Nanobody swaps against HypA

Target, the hydrogenase maturation factor HypA from Gammaproteobacteria: MHELSLCRALIDQLQQQAAVSGFSRVTQIWLEVGVLAAVVPEAMQFGFEAASHGTLAQGAQLHIIRLPAEAYCRACGVKTDIQQRYQPCPHCGEFQLEVVSGETLSVRELEVE

Starting binder, a nanobody: QVQLQESGGGLVQAGGSLRLSCAASGSGIIILRMGWYRQAPGKQRELVAAIEIDGTKEYANSVKGRFTISRDNAANTVYLQMNSLKPEDTAVYYCNVRVEPPNGLKIKYWGQGTQVTVSS

Modelled complex:
């Protein structure tokens, strides 16, 4: 499952951060997820619970924050919010949108012990 | 490694005063928010007071006018002056800090707590 692999990568990132910052347990995580990152929040929650078992993040609460996506239309030059990677420009109707943001997944904040 | 050192708790008679302090140590960090929470037996941990790096303060309604929060940015230390103490203020008081290490990730840390007991 794509989300499970992302959760394992997240936990590896948390372990690396713990070595640098000197904490031993994570209790809460705020994760920013772009709307185009192809992530299902419910699957992410389920995958996180499974992947975190036996790790520094076991029992941690995962908060998922959805971020909007933006694209630039190469036909008319308008920058616009988008919901899907392949949609027509809402201003001119051409299929010339170039995605500029909304494809990322990153940790915003941790609560630790 | 970020470490928090709390001090200033103890036993005091009702109407008395205590001053709590919490010193945060660590290299290369920015401390965005410092504050105090408290937890009485059988109750959930609740915010008492917090102060942002820009000096903006927040107080619980139950302590407004009696408690004053301040911070010394050079010492990375937060203080809570507690006046007109009541038996209902009896709790373990926890220091909490939100830090930003060089990579921009925000991390919240808790202290181990200091006991405040107010006798009637």
């Amino acid at each position: 499952m794509h989300e499970l692999s992302l959760c394992r990568a997240l936990i590896d990132q948390l372990q690396q951060q713990a070595a640098v910052s000197g904490f031993s347990r994570v209790t809460q995580i705020w994760l920013e997820v772009g709307v185009l990152a192809a992530v299902v929040p419910e699957a992410m929650q389920f995958g996180f619970e499974a992947a975190s078992h036996g790790t520094l993040a076991q029992g941690a609460q995962l908060h998922i924050i959805r971020l909007p996506a933006e694209a630039y239309c190469r036909a008319c030059g308008v920058k616009t919010d988008i919901q899907q990677r392949y949609q027509p420009c809402p201003h001119c109707g051409e299929f010339q949108l170039e995605v500029v943001s909304g494809e990322t997944l990153s940790v915003r904040e941790l609560e630790v012990e | 490694q970020v470490q928090l050192q709390e001090s200033g708790g103890g036993l005091v008679q009702a109407g008395g005063s205590l001053r709590l302090s919490c010193a945060a140590s660590g290299s290369g960090i920015i401390i965005l928010r410092m504050g105090w929470y408290r937890q009485a037996p059988g109750k959930q941990r609740e915010l008492v007071a917090a102060i942002e790096i820009d000096g903006t303060k927040e107080y619980a309604n139950s302590v407004k006018g009696r408690f004053t929060i301040s911070r010394d940015n050079a010492a990375n230390t937060v203080y809570l002056q507690m006046n007109s103490l009541k038996p209902e203020d009896t709790a373990v008081y926890y220091c909490n800090v939100r830090v930003e290490p060089p990579n921009g990730l925000k991390i919240k840390y808790w202290g181990q707590g200091t006991q405040v007991t107010v006798s009637s």

The site on the target spans a strand (Val107 to Glu113), Trp30 on another strand, a helix (Gln17 to Ser21) and the following loop (Gly22, Phe23). The binder lays its CDR3 along the first strand, backbone to backbone. Numbering is sequential along each chain, not by an antibody scheme, and every swap is in the binder. All structures and outcomes here are computed, and no affinity is measured.

Round 1. Should we expect Asn103Leu to leave binding intact, or change it? Prediction: change it, much for the worse. The binder's Asn103 hydrogen-bonds to target Gln17, which leucine's side chain cannot do. The variant has no reliable modelled placement, so its contacts cannot confirm the cause.

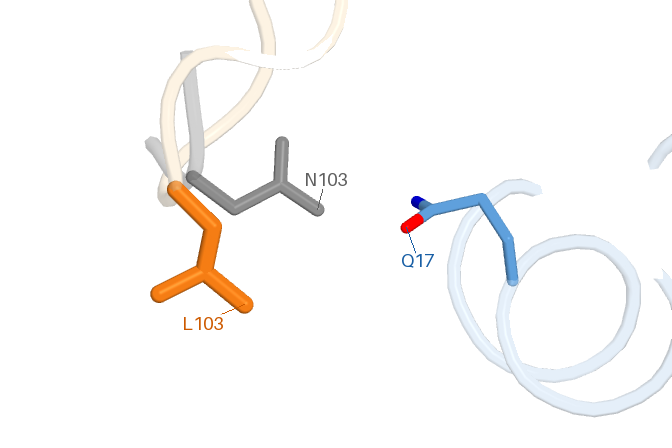
Asn103Leu beside target Gln17, with the old side chain gray, the new one orange and target residues blue. Throughout, dashed lines are the polar contacts of just the one model drawn; a bond that most other predictions lack is treated as absent in the text.

Round 2. Does the Leu105Tyr, Lys108Phe variant gain or lose affinity? Prediction: it loses heavily, and its position becomes uncertain. The binder's Leu105 nestles between target Gln17 and the strand, while its Lys108 lies across target Trp30, Glu109 and Glu111. Tyrosine may be too bulky, and phenylalanine removes a positive charge beside acidic residues. Either could be responsible.

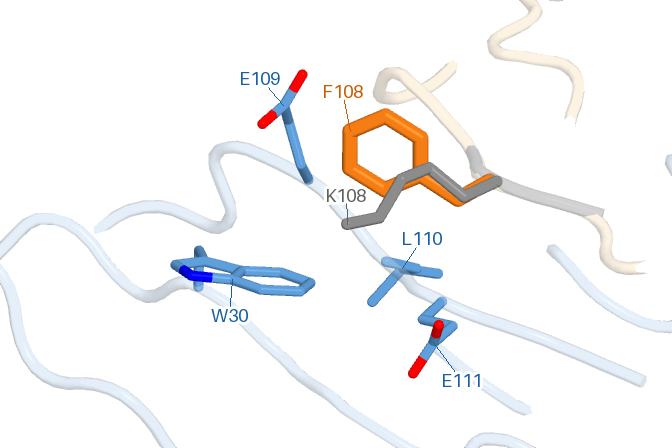
Lys108Phe with target Trp30, Glu109, Leu110 and Glu111.

Round 3. Say we engineer in Tyr109Phe: gain, loss or no real change? Prediction: gain. Tyrosine contacts target Val112, whereas phenylalanine also reaches target Phe23. Dropping the hydroxyl probably suits this nonpolar patch. The binder's Val2 also gains a backbone hydrogen bond to target Ser21. This becomes the working design.

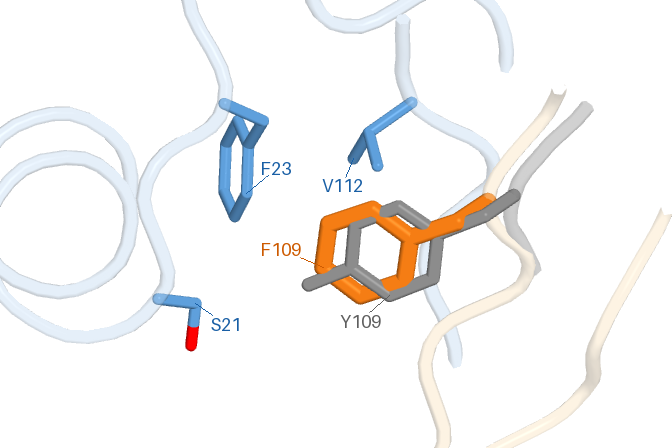
Tyr109Phe with target Ser21, Phe23 and Val112.

Round 4. Will Phe109Asn preserve binding or alter it? Prediction: alter it, greatly for the worse. The ring against target Phe23 and Val112 gives way to a small polar amide, probably poor cover for a greasy surface. No dependable arrangement of the complex emerges.

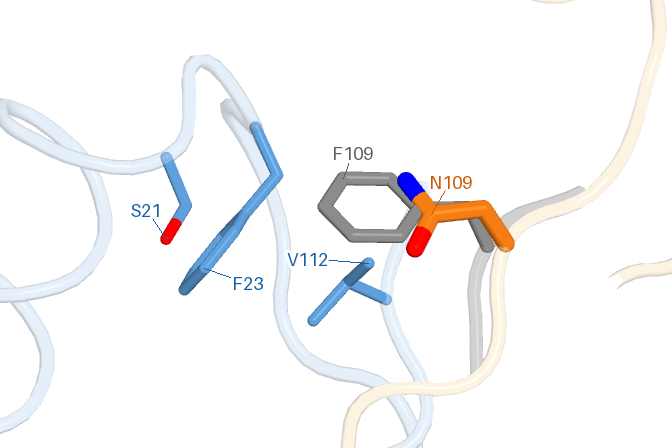
Phe109Asn with target Ser21, Phe23 and Val112.

Round 5. Does Ile107Val raise or lower affinity? Prediction: it lowers it sharply. The binder's isoleucine bridges target Gln17 and Val112. Valine, a carbon shorter, keeps Val112 but trades Gln17 for Phe23. It may fill the space between helix and strand less well, though the contacts hardly explain so large a drop.

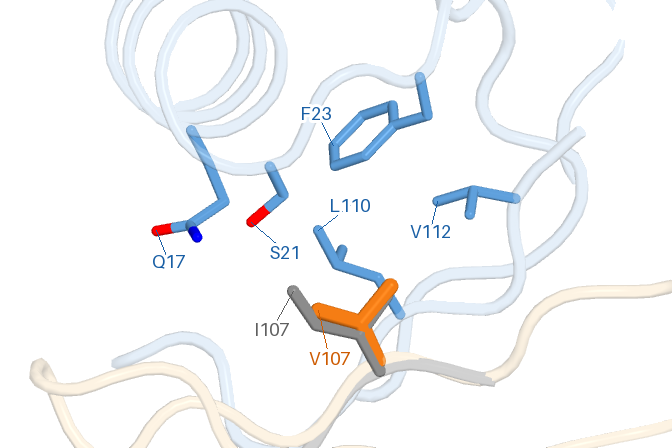
Ile107Val with target Gln17, Phe23 and Val112.

Round 6. Suppose we combine Arg98Phe and Phe109Leu: gain, loss or neither? Prediction: a large loss. Phe98 touches target Glu109 but cannot keep arginine's salt bridge, and Leu109 misses target Phe23. The binder's Lys108 takes up a salt bridge to Glu109 and its Ile107 reaches Phe23, but contacts elsewhere fall away, including Asn103 with target Gln17 and Lys108 with target Trp30. The swaps' effects cannot be separated.

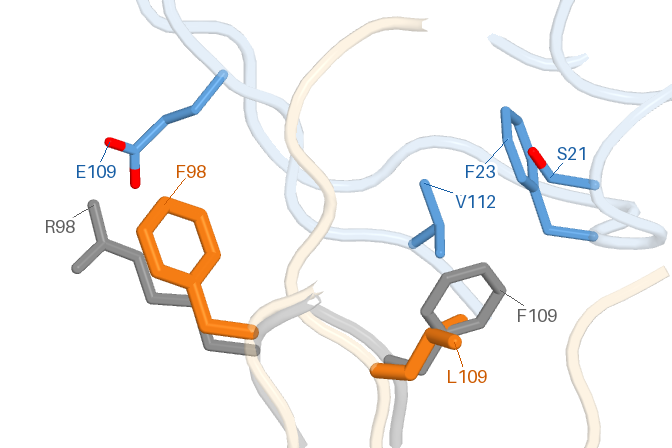
Phe109Leu and Arg98Phe with target Phe23, Glu109 and Val112.

Round 7. Should Lys106Trp leave binding as it is, or shift it? Prediction: shift it, for the worse. Tryptophan keeps the backbone hydrogen bonds to target Arg108 and Leu110, still touches target Glu109, and now leans on Arg108 too. Losing a positive charge near Glu109 may outweigh the added contact.

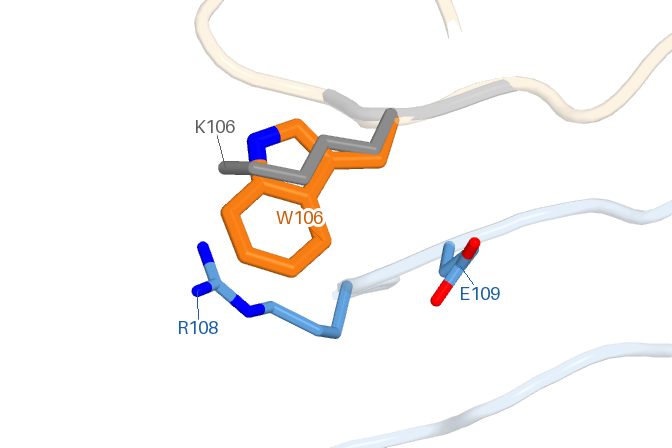
Lys106Trp with target Arg108 and Glu109.

Round 8. Is affinity gained or lost with Lys106Leu and Phe109Tyr? Prediction: it is lost. Leu106 stays against target Glu109 but drops the backbone hydrogen bond to target Arg108. Tyr109 gives up target Phe23, undoing round 3, so leucine need not account for the decline.

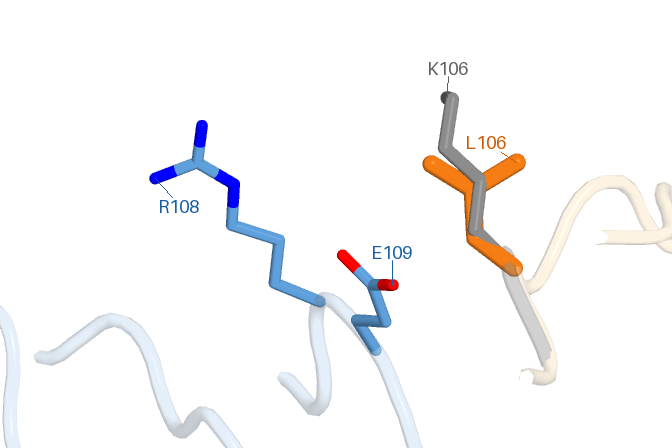
Lys106Leu with target Arg108 and Glu109.

Round 9. Say we introduce Lys106His and Ile107Val: gain, loss or little change? Prediction: a large loss, with no trustworthy placement on the target. Valine alone is already costly in round 5. Histidine, shorter than lysine and mostly uncharged, may add to the damage beside target Glu109.

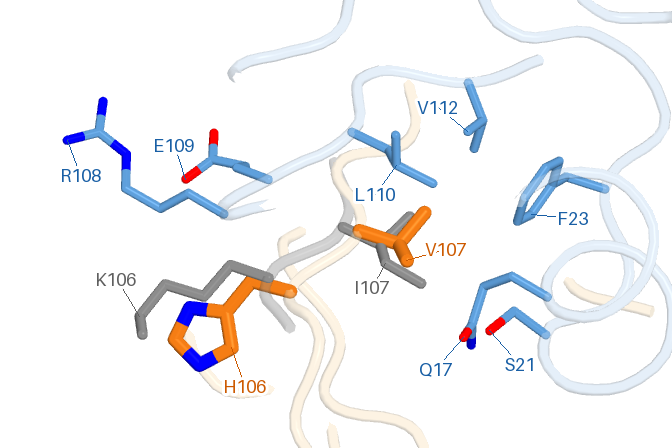
Ile107Val and Lys106His with target Gln17, Arg108, Glu109 and Val112.

Round 10. Should we expect Leu105Lys to maintain binding or change it? Prediction: change it, far for the worse. The binder's leucine fits against target Gln17 and the strand from Val107 to Leu110. Lysine would bring a charge into this largely nonpolar spot, near target Arg108, which may be why the model cannot settle on a complex.

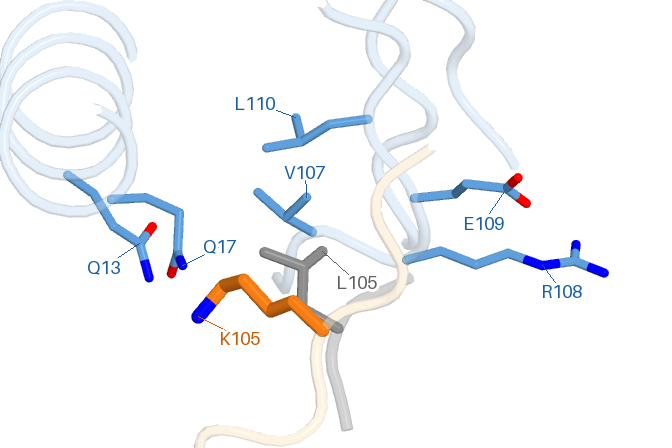
Leu105Lys with target Gln17, Val107, Arg108 and Leu110.

Round 11. Does the Arg98His, Ile107Phe variant gain or lose affinity? Prediction: it loses affinity. His98 forfeits the salt bridge to target Glu109 and makes no lasting contact. Phe107 keeps target Val112 and exchanges Gln17 for Ser21 and Leu110. The binder's Leu105 backbone replaces Asn103 in bonding to Gln17, while its Leu105 and Lys106 both leave Glu109. Neither swap can be singled out.

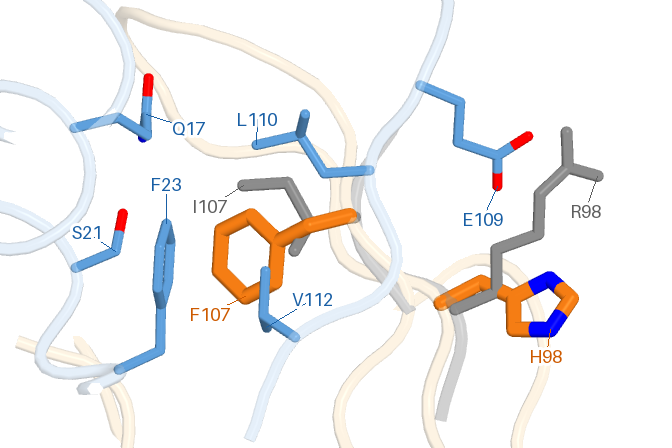
Ile107Phe and Arg98His with target Ser21, Glu109, Leu110 and Val112.

Round 12. Suppose we make Lys108Arg: gain, loss or no real change? Prediction: gain. Arginine retains lysine's contacts with target Trp30, Glu109 and Glu111 and the backbone hydrogen bonds to target Leu110 and Val112. It adds a salt bridge to Glu109, probably helped by its longer reach and broad charged tip. The working design now carries Arg108 and Phe109.

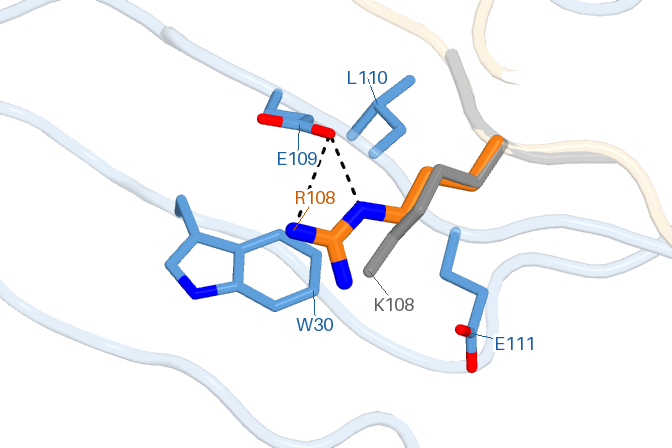
Lys108Arg with target Trp30, Glu109 and Glu111.

Round 13. Will Lys106Pro with Arg108Lys leave binding intact, or change it? Prediction: change it, much for the worse, leaving no credible bound position. Reverting to Lys108 removes a salt bridge, but the round 3 design docks with that lysine, which implicates proline. Lacking a backbone NH, it probably disrupts pairing with target Arg108 and Leu110.

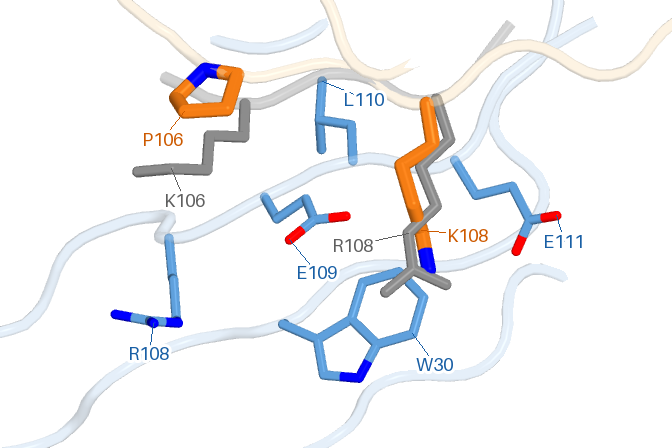
Arg108Lys and Lys106Pro with target Trp30, Arg108, Glu109 and Leu110.

Round 14. Does Asn103Leu gain or lose affinity in the present working design? Prediction: it loses affinity. The hydrogen bond to target Gln17 disappears, and leucine finds no stable partner. The drop is milder than in round 1, perhaps because the binder's Arg108 and Phe109 now steady the interface.

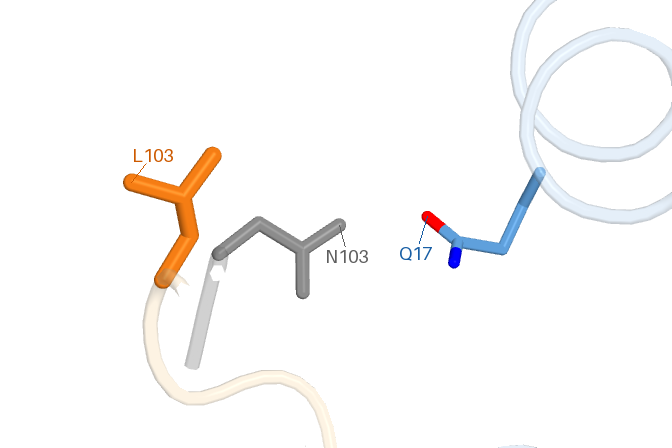
Asn103Leu with target Gln17.

Round 15. Say we engineer in Leu105Gly and Phe109Gly: gain, loss or neither? Prediction: a large loss. Gly105 only grazes target Val107 and Arg108, and Gly109 only brushes target Val112. Together the swaps strip away nonpolar side chains at both ends of the paired strand and probably loosen the backbone.

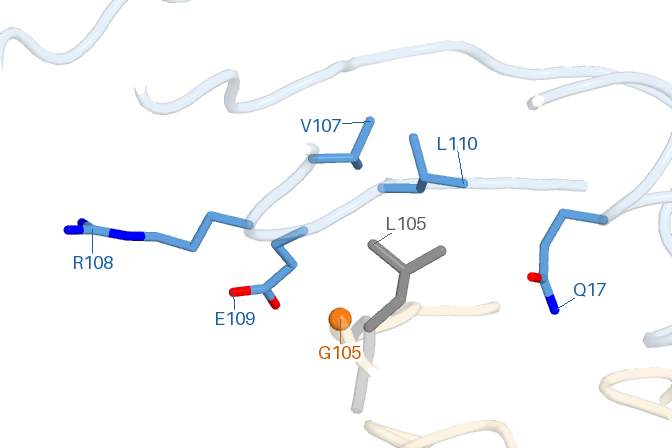
Leu105Gly with target Gln17, Val107, Arg108 and Leu110.

Round 16. Should Glu100Arg with Pro101Leu preserve binding or alter it? Prediction: alter it, for the better. Neither residue at 100 holds on to the target, and Leu101 skims target Gln17 and Ser21 where proline skims only Gln17. The binder's Trp110 gains a backbone hydrogen bond to target Val112, while its Asn103 and Ile107 lose Gln17 and its Leu105 loses target Glu109. The loop may be resettling, but the contacts do not show which swap helps. Both join the working design.

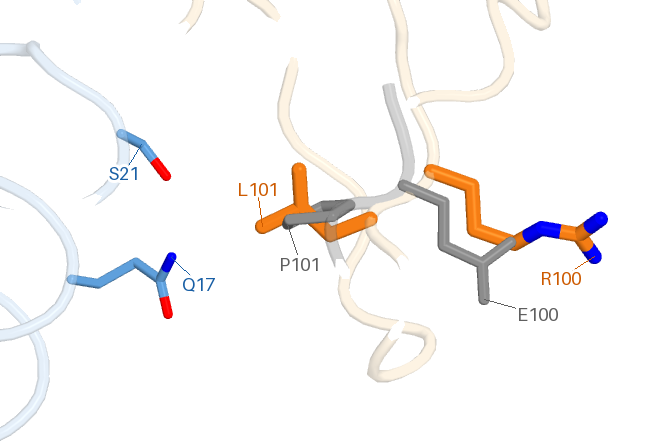
Pro101Leu and Glu100Arg with target Gln17 and Ser21.

Round 17. Does the Ile53Arg, Glu58Thr variant gain or lose affinity? Prediction: neither; affinity is about the same. Both positions lie in the binder's CDR2 and form no persistent target contact before or after. The swaps are not kept.

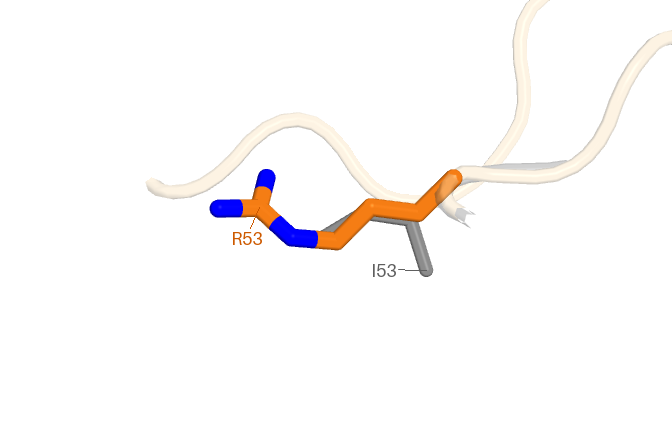
Ile53Arg, with no target residue close enough to draw.

Round 18. Suppose we introduce Lys57Ile: gain, loss or no real change? Prediction: no real change. This CDR2 position stays clear of the target with either side chain, so its charge probably matters little. The working design keeps Lys57.

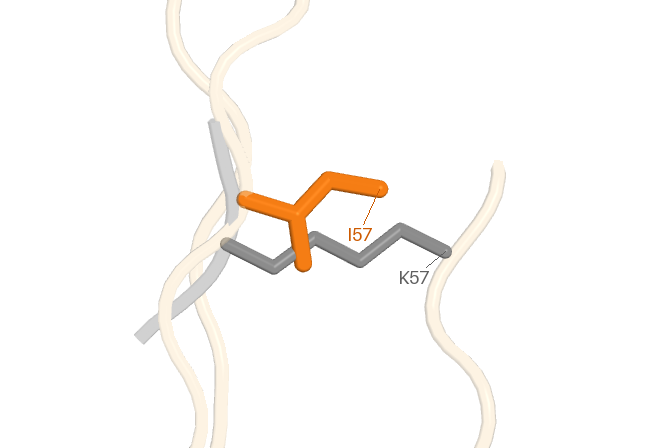
Lys57Ile, with no target residue near enough to show.

The best design comes from round 16 and carries Glu100Arg, Pro101Leu, Lys108Arg and Tyr109Phe. Its interface is modelled with confidence, and its predicted binding is far better than the starting binder's.

Final sequence: QVQLQESGGGLVQAGGSLRLSCAASGSGIIILRMGWYRQAPGKQRELVAAIEIDGTKEYANSVKGRFTISRDNAANTVYLQMNSLKPEDTAVYYCNVRVRLPNGLKIRFWGQGTQVTVSS

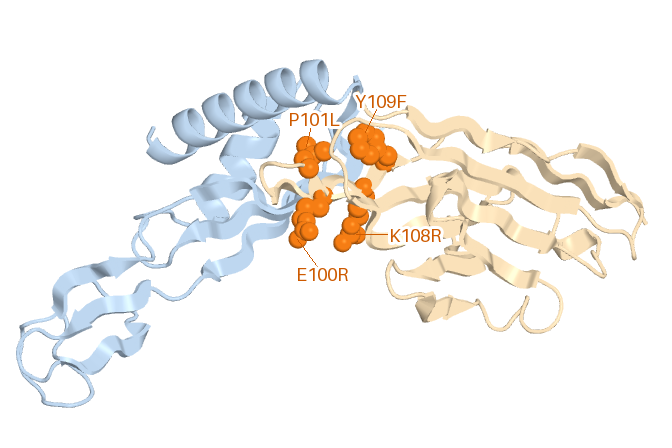
The final complex, with the target pale blue, the binder pale orange and side chains that differ from the start as orange spheres.

The predictions favor a binder that pairs backbone to backbone with the target's strand through binder positions 106, 108 and 110, with its N-terminus hydrogen-bonded to target Ala19 to Ser21. Around that pairing they favor nonpolar side chains: leucine at binder 105 against target Val107 and Leu110, isoleucine at 107 against target Val112, and phenylalanine at 109 against target Phe23 and Val112. Near target Glu109 they favor positive charge, from the binder's Arg98, Lys106 and Arg108, the last also covering target Trp30 and Glu111. Asparagine is preferred to leucine at binder 103, although the best design does without its bond to target Gln17.

The predictions argue against lysine at binder 105, proline or tryptophan at 106, valine at 107, asparagine or tyrosine at 109, and paring both 105 and 109 down to glycine. The CDR2 swaps tried make little predicted difference.